# Substitutions in a minibinder against a Treponema DUF4469 domain

The surface this binder covers is a patch of strands and adjoining loops on a DUF4469 domain-containing protein from an unclassified Treponema. Hydrophobic and charged side chains lie side by side there, and the 64-residue minibinder approaches them with two helices.

Target sequence: MARTTGRNTRTDRRISLSASTPSASLAVRSVRTDAENRAGVGDYIRILGRDLHFEPEDARCGVFFVDGSAARSPEYEVVTNEVVVARVPAGLSAGPYLLRLRRSGGEGGYHELGASSVFIVE

Starting binder: SLNPAAMTEEELERFVEKMGKLAEVVEAELEEGGLSEEVERQHRETIALYEYAKKELEKKRRAN

A model of the two together, with the target as the first chain:
Amino acid sequence: MARTTGRNTRTDRRISLSASTPSASLAVRSVRTDAENRAGVGDYIRILGRDLHFEPEDARCGVFFVDGSAARSPEYEVVTNEVVVARVPAGLSAGPYLLRLRRSGGEGGYHELGASSVFIVE
Amino acid sequence: SLNPAAMTEEELERFVEKMGKLAEVVEAELEEGGLSEEVERQHRETIALYEYAKKELEKKRRAN
């Protein structure tokens, strides 16, 4: 069965990949401080949105902190379609990151969800 | 709040360095295309923040 979504920088005519389709900006707050788009290393953040569910055991899925490379959140307390609670990875330097959520797109594909927004690790 | 003008020179140097990496990512995604209006707007805002931060850093360096 063909994939329904895809993202691909190549000009290959038969490659179908999931595209980062913005469903909306992710609304993100620190669980500890309630501050928007910022949290300390090791803190939990709460992400609100739609169609967010992913399988935490699939290392290709999750919440990623991106700054040229990508660091996956190591721990998830809640993963539903509307709410994700994830921990800010240890070892991140302080400063800005793009926060991305990747989930399954169905039959073997993956989607990157939500609009990128600057997230500050403190 | 995220305000380059309120940062110390040392903080701003680190901020600009990391924002440059983010700008590279979002510029590549803008060039590839296929983004919604909302994502494109947010990406342009990220680039604008980076450019503003660079200007503020230059100002702080000249004042010292």
């Amino acid at each position: 069965m063909a994939r329904t979504t895809g993202r691909n920088t190549r000009t290959d005519r038969r490659i179908s990949l999931s595209a980062s389709t913005p469903s909306a900006s992710l609304a993100v707050r620190s669980v500890r401080t309630d501050a928007e788009n910022r949290a300390g290393v090791g803190d939990y953040i709460r992400i609100l949105g739609r169609d967010l569910h992913f399988e935490p055991e699939d290392a290709r899925c999750g919440v990623f902190f991106v700054d040229g490379s990508a660091a996956r959140s190591p721990e998830y307390e809640v993963v539903t379609n509307e709410v994700v609670v994830a921990r800010v990875p240890a070892g991140l330097s302080a400063g800005p990151y793009l926060l991305r959520l990747r989930r399954s797109g169905g039959e073997g594909g993956y989607h990157e969800l939500g609009a990128s927004s600057v997230f500050i690790v403190e | 709040s995220l305000n380059p003008a309120a940062m110390t020179e040392e903080e701003l140097e680190r901020f600009v360095e990391k924002m440059g990496k983010l700008a590279e990512v979002v510029e590549a995604e803008l060039e590839e295309g296929g983004l919604s209006e909302e994502v494109e707007r947010q990406h342009r805002e990220t680039i604008a923040l980076y450019e503003y931060a660079k200007k503020e850093l230059e100002k702080k360096r000249r004042a010292n």

Initially, the binder's first helix lies across target Pro96, Tyr97 and Leu98, with salt bridges from binder Lys18 to target Asp67 and from binder Glu29 to target Arg100. All structures and binding outcomes here are predictions drawn from computed models, not measurements. Each variant alters the parent sequence, the best binder so far, and its substitutions are carried forward only where stated.

## Ser1→Glu/Val25→Trp/Glu29→Gln

Binder Ser1 grazes target Arg38, Val25 rests on target Leu98, and Glu29 pairs with target Arg100. Carrying these substitutions, the binder is predicted to interact far more weakly than the parent sequence. No reliable binding mode emerges. Crowding by tryptophan and loss of the salt bridge are both plausible causes, but the variant cannot separate them.

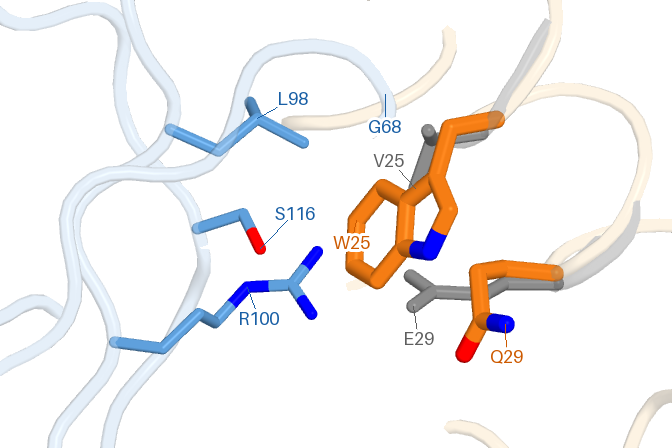
Val25→Trp/Glu29→Gln is overlaid on the parent pose near target Leu98 and Arg100, with old side chains gray, new ones orange and target residues blue. Here and below, any dashes link polar atoms that lie close in one sampled model; the text follows the consensus of the predictions, so the two can differ.

## Val26→Thr

Binder Val26 also contacts target Leu98. Once threonine is introduced, the modelled interaction weakens sharply, and the binder's placement becomes uncertain. Threonine has nearly valine's shape but replaces a methyl with a hydroxyl, which suggests that this site needs a nonpolar surface.

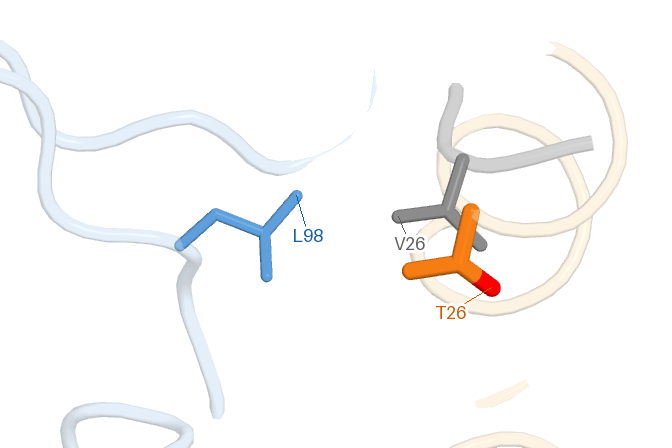
Val26→Thr is shown beside target Leu98.

## Ala53→Ser

The binder is altered at Ala53, a second-helix residue without lasting target contact. Its predicted grip tightens, and this variant becomes the parent sequence. Serine also stays clear of the target, so contacts do not explain the gain.

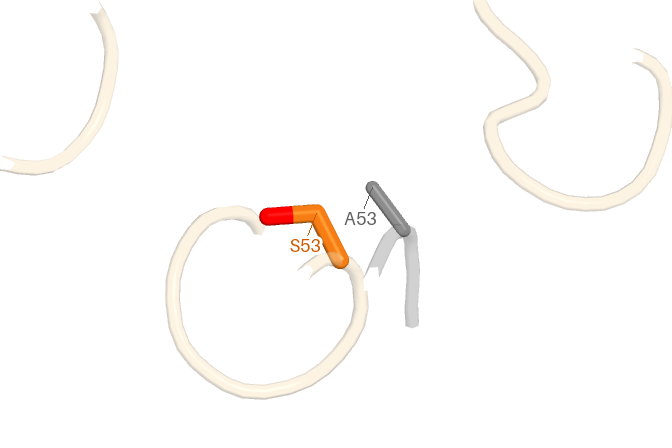
Ala53→Ser is shown, with no target residue close enough to draw.

## Leu22→Gln

Binder Leu22 sits centrally, against target Asp67, Pro96, Tyr97, Leu98 and Val118. Glutamine here is expected to make the binder stick less tightly. It hydrogen-bonds to target Asp67 and the Pro96 backbone and still touches Leu98, but loses Tyr97 and Val118. The new bonds apparently fail to repay the lost hydrophobic packing.

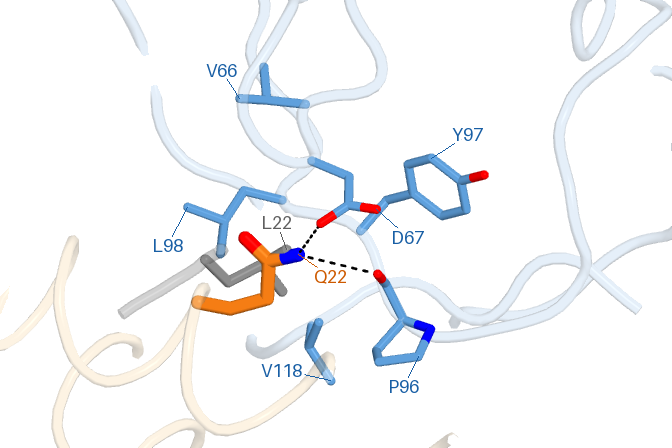
Leu22→Gln is shown among target Asp67, Pro96, Tyr97, Leu98 and Val118.

## Glu17→Asp/Ser53→Ala

Neither binder Glu17, in the first helix, nor Ser53 has a steady partner on the target. The pair of substitutions seems to diminish predicted affinity, and neither new residue makes contact. Undoing the earlier serine gain may be sufficient, although aspartate's poorer helix propensity could contribute.

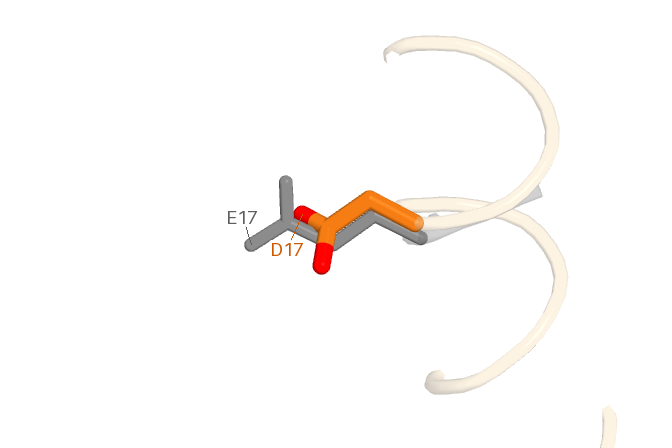
Glu17→Asp is shown, with no target residue within drawing range.

## His43→Trp

Binder His43, in the second helix, only brushes target Arg100. With tryptophan there, the computed interaction is much weaker than the parent's, and the model finds no dependable docking arrangement. The larger ring may not fit between the helix and the target.

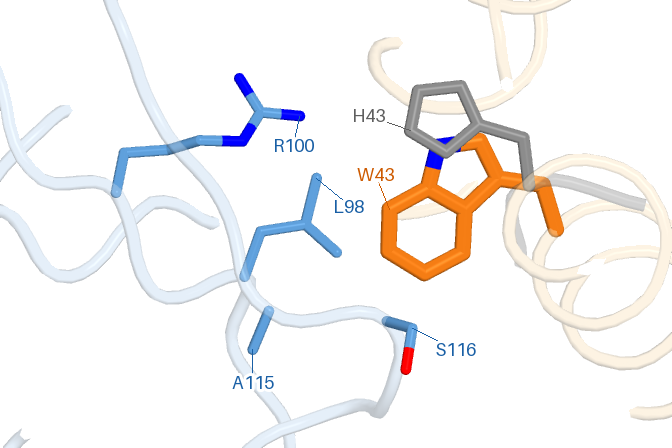
His43→Trp is shown near target Leu98, Arg100, Ala115 and Ser116.

## Val25→Ile/Ser36→Pro

Binder Val25 touches target Leu98, while Ser36, in the loop between the helices, skims target Ser23. Once both substitutions are introduced, the predicted interaction strengthens, and they enter the parent sequence. Ile25 keeps the contact with target Leu98, and Pro36 settles against target Ser23. Extra nonpolar surface or a stiffer loop could each help, and neither is tested alone.

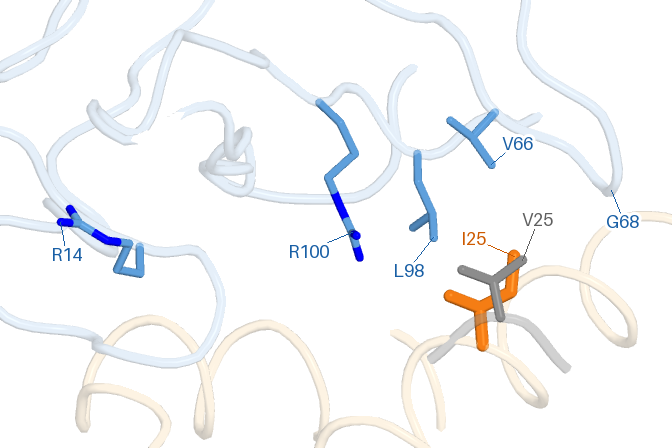
Val25→Ile is shown near target Val66, Gly68, Leu98 and Arg100.

## Ala6→Gly/Glu10→Asp

Binder Ala6, in the N-terminal loop, and Glu10, early in the first helix, make no lasting target contact. With both shortened, the modelled grip stays about as it was. The replacements also remain off the interface, which probably explains the tolerance.

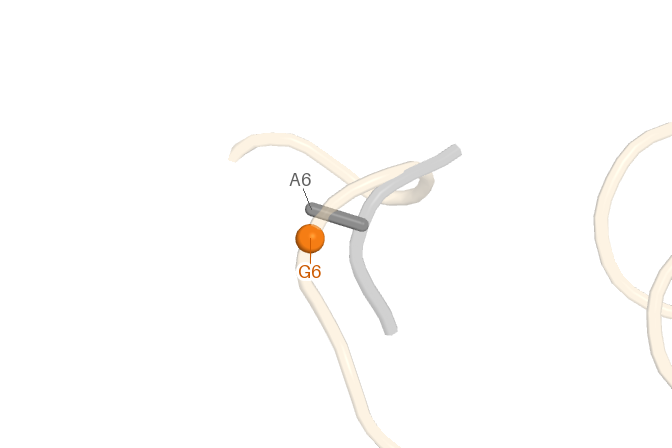
Ala6→Gly is shown, with no target residue near enough to appear.

## Leu2→Ile/Leu22→Tyr/Glu38→Gln

Binder Leu2 lies against target Ile120, Leu22 meets target Asp67 and Pro96 through Leu98, and Glu38 has no steady partner. Together, the substitutions are predicted to make the binder stick far less tightly. No trustworthy pose results. The bulky tyrosine is a reasonable suspect, though this variant does not isolate it.

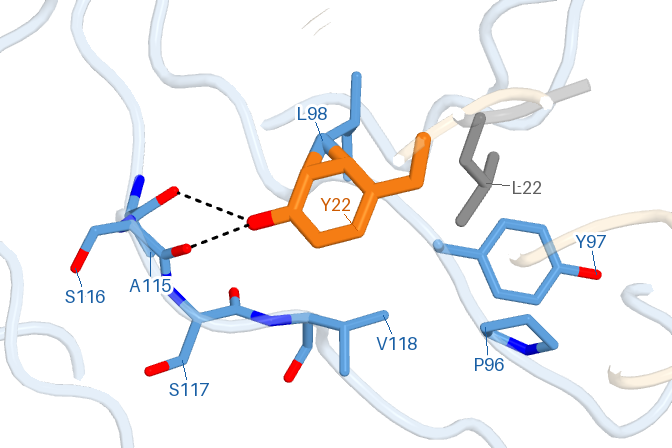
Leu22→Tyr is shown near target Pro96, Tyr97, Leu98 and Val118.

## Leu22→Tyr

Here tyrosine alone replaces binder Leu22 over target Asp67, Pro96, Tyr97 and Leu98. It seems to diminish predicted affinity severely, again leaving the binding mode unresolved. This substitution is therefore enough to account for the preceding result, probably because the rigid ring fits poorly into a space that suits leucine.

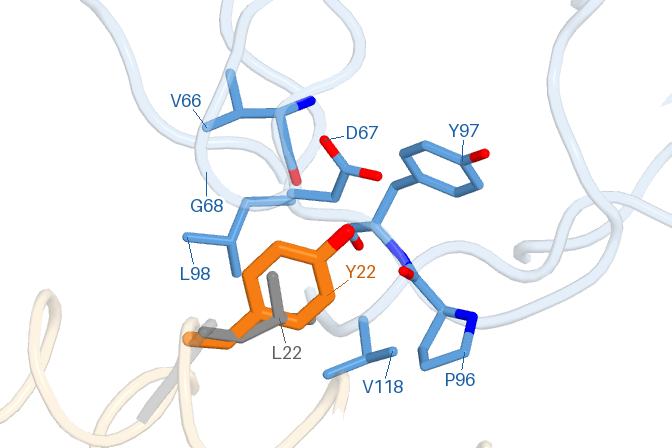
Leu22→Tyr is laid onto the parent pose among target Asp67, Pro96, Tyr97 and Leu98.

## Leu22→Ala/Ile25→Trp/Glu38→Asp

Binder Leu22 and Ile25 share target Leu98, with Leu22 also reaching target Asp67, Pro96 and Tyr97; Glu38 lacks a stable contact. Carrying all three substitutions, the binder forms a far weaker predicted interaction and cannot be placed reliably. Alanine may leave a cavity, and tryptophan may crowd the neighboring site, but their shares are unknown.

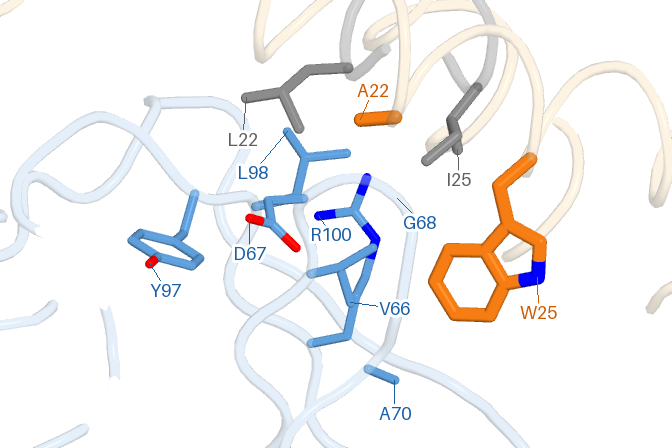
Leu22→Ala/Ile25→Trp is shown near target Asp67, Tyr97, Leu98 and Arg100.

## Thr8→Ser/Glu9→Leu/Glu37→Pro

These binder positions lie near the starts of the two helices, without persistent target contacts. Once they are substituted, the computed interaction persists essentially unaltered. The new residues do not engage the target either. A like-charge approach between binder Glu29 and target Glu112 disappears, with no evident net benefit.

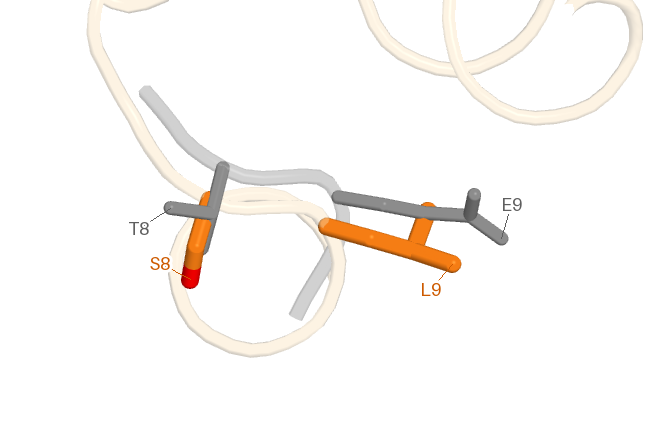
Thr8→Ser/Glu9→Leu is shown, with no target residue close enough to include.

## Leu2→Ile/Ala6→Gly/Lys21→Phe

Binder Leu2 contacts target Ile120, Ala6 has no regular partner, and Lys21 leans on target Asp67. After these substitutions, the predicted grip is roughly unchanged. Ile2 retains target Ile120, and Phe21 covers target Asp67 and Gly68. Hydrogen bonds also appear from the binder's Ser1 backbone to target Arg38 and from binder Lys18 to target Tyr97. Additional contacts evidently need not improve a design.

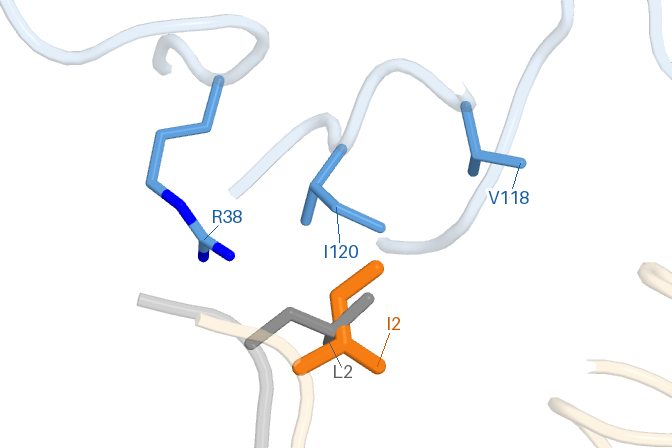
Leu2→Ile is shown near target Arg38, Val118 and Ile120.

## Leu2→Ile/Glu17→Ala/Ile47→Val

Of these binder residues, only Leu2 steadily touches the target, at Ile120. The combination is expected to make the binder stick more tightly, and it becomes the parent sequence. Ile2 keeps the same partner, while Ala17 and Val47 have none, so contacts offer no explanation. Alanine may stabilize the first helix, but no single substitution can be credited.

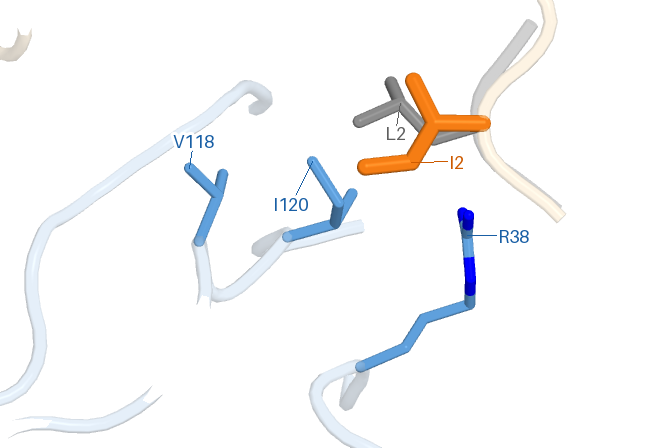
Leu2→Ile is shown beside target Ile120, with Arg38 and Val118 nearby.

## Leu22→Phe/Pro36→Gln

Binder Leu22 contacts target Asp67 and Pro96 through Leu98, and Pro36 rests on target Ser23. The substitutions seem to reduce predicted affinity greatly. Phe22 exchanges target Asp67 for Val118, while Gln36 only grazes target Ser23, Ala24 and Ser25. The binder shifts: its Ile25 reaches target Asp67, but its Phe15, Met19 and Lys21 lose target Pro96, Val118 and Asp67, respectively. The ring may displace the helix, although losing proline could also matter.

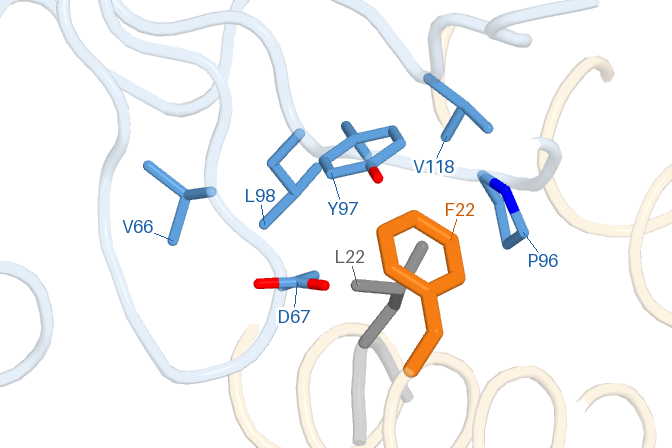
Leu22→Phe is shown among target Asp67, Pro96, Tyr97, Leu98 and Val118.

## Ile2→Val/Glu38→Asp

Binder Ile2 touches target Ile120, and in the current parent Glu38 lies against target Ser25. Carrying both shorter side chains, the binder approximately matches the parent's predicted interaction. Val2 still reaches target Ile120, and Asp38 hydrogen-bonds to target Ser25. Keeping each position's chemical character probably preserves the fit.

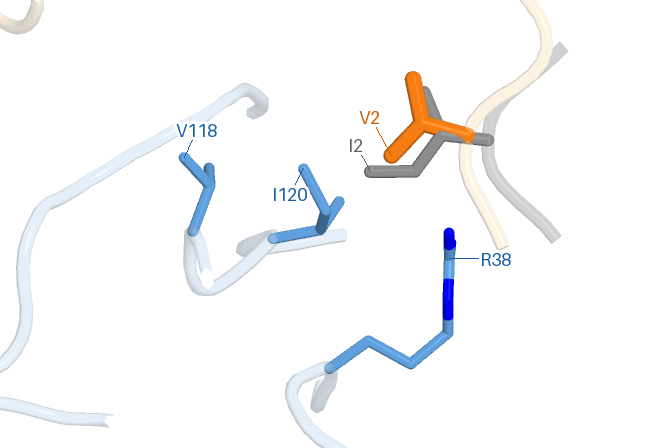
Ile2→Val is shown near target Arg38, Val118 and Ile120.

## Glu38→Ile

This substitution puts a branched hydrocarbon where binder Glu38 meets target Ser25. Once it is introduced, the modelled interaction weakens greatly. Ile38 finds no steady partner, and the binder moves. Its Lys18 gains packing against target Asp67 but leaves Gly95, while its Lys21 and Pro36 lose target Asp67 and Ser23. Given the tolerance for aspartate, this site appears to prefer a polar, perhaps acidic, residue.

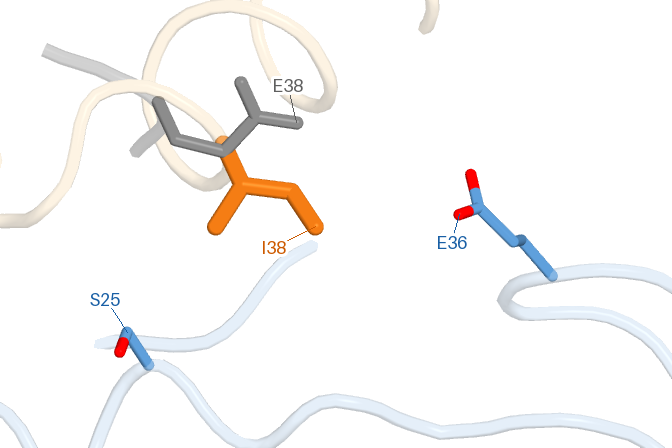
Glu38→Ile is shown near target Ser25 and Glu36.

## Lys18→Arg/Leu35→Ile

Binder Lys18 forms a salt bridge with target Asp67 and lies along Gly95 and Pro96; binder Leu35 brushes target Thr21 and Pro22. With both altered, the predicted grip loosens drastically. Arg18 keeps those contacts and adds hydrogen bonds to the target's Ala94 and Pro96 backbone, while Ile35 loses steady contact.

The pose shifts, creating contacts that include a salt bridge between binder Arg41 and target Glu36. However, binder Met19 leaves target Val118, and binder Lys21 and Leu22 leave target Asp67. The original seating may matter more than the added bonds, though either substitution could cause the shift.

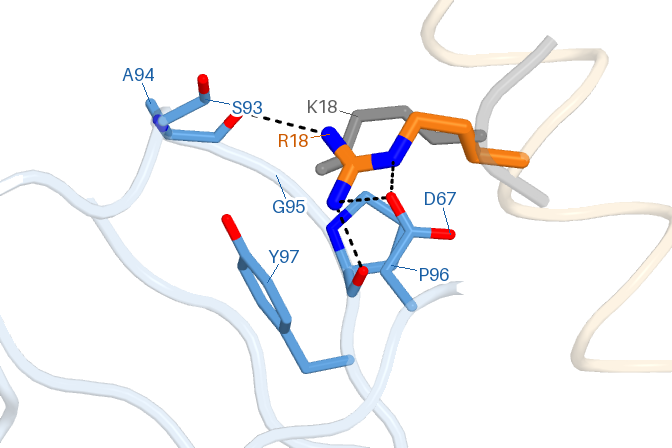
Lys18→Arg is shown near target Asp67, Ala94, Gly95 and Pro96.

## Ile25→Gln/Glu45→Leu

Binder Ile25 rests on target Leu98, and Glu45 makes glancing contact with target Ser117. These substitutions are predicted to make the binder stick much less tightly, and no convincing complex forms. A polar amide against target Leu98 is a likely liability, but Leu45 may contribute.

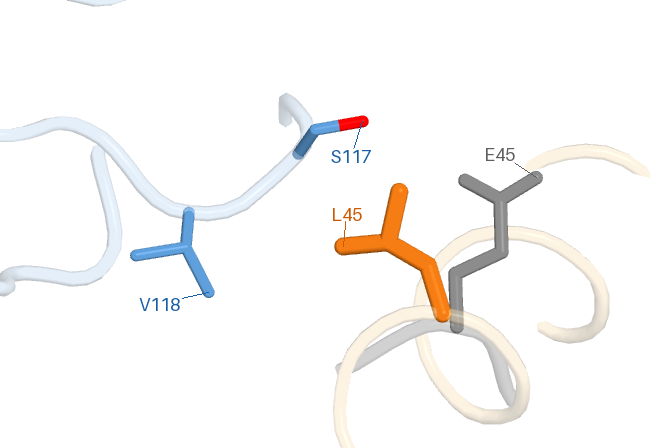
Glu45→Leu is overlaid on the parent pose near target Ser117 and Val118.

## The resulting design and the target's preferences

The best design carries Leu2→Ile/Glu17→Ala/Val25→Ile/Ser36→Pro/Ile47→Val/Ala53→Ser. Its interface is modelled with confidence, and it is predicted to bind far better than the starting binder.

Final binder: SINPAAMTEEELERFVAKMGKLAEIVEAELEEGGLPEEVERQHRETVALYEYSKKELEKKRRAN

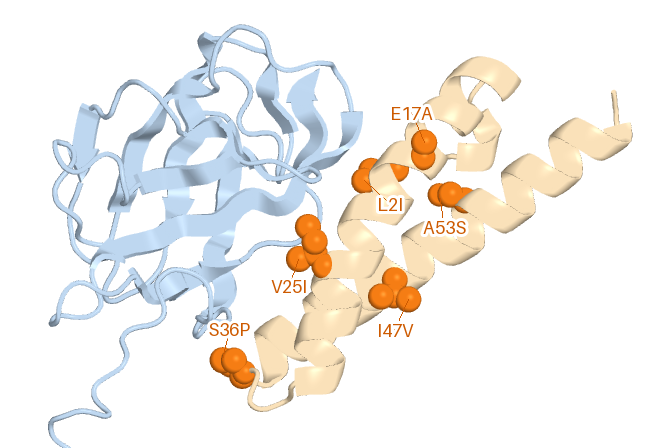
The whole final complex is shown with the target pale blue, the binder pale orange and side chains that differ from the start as orange spheres.

The predictions favor a closely fitted aliphatic cluster over target Leu98: leucine at binder position 22, isoleucine or valine at 25, and valine at 26. Binder Phe15 and Met19 extend this surface over target Pro96, with Met19 also reaching Val118, though neither is varied. Binder position 2 accepts leucine, isoleucine or valine against target Ile120.

Around this center, the favored design keeps salt bridges from binder Lys18 to target Asp67 and from binder Glu29 to target Arg100, although neither is tested in isolation. It places binder Pro36 against target Ser23 and an acidic residue at binder position 38 beside target Ser25. Binder Val39, Gln42 and Thr46 add second-helix contacts. Positions off the interface, such as binder Ser53, can also matter for reasons the contacts do not reveal.

The predictions disfavor aromatic or polar replacements at binder positions 22 and 25, threonine at 26, isoleucine at 38 and tryptophan at 43, with the evidence at 25 coming only from combined substitutions. Overall, they favor preserving the helix's hydrophobic fit over adding bulk or hydrogen bonds at its expense.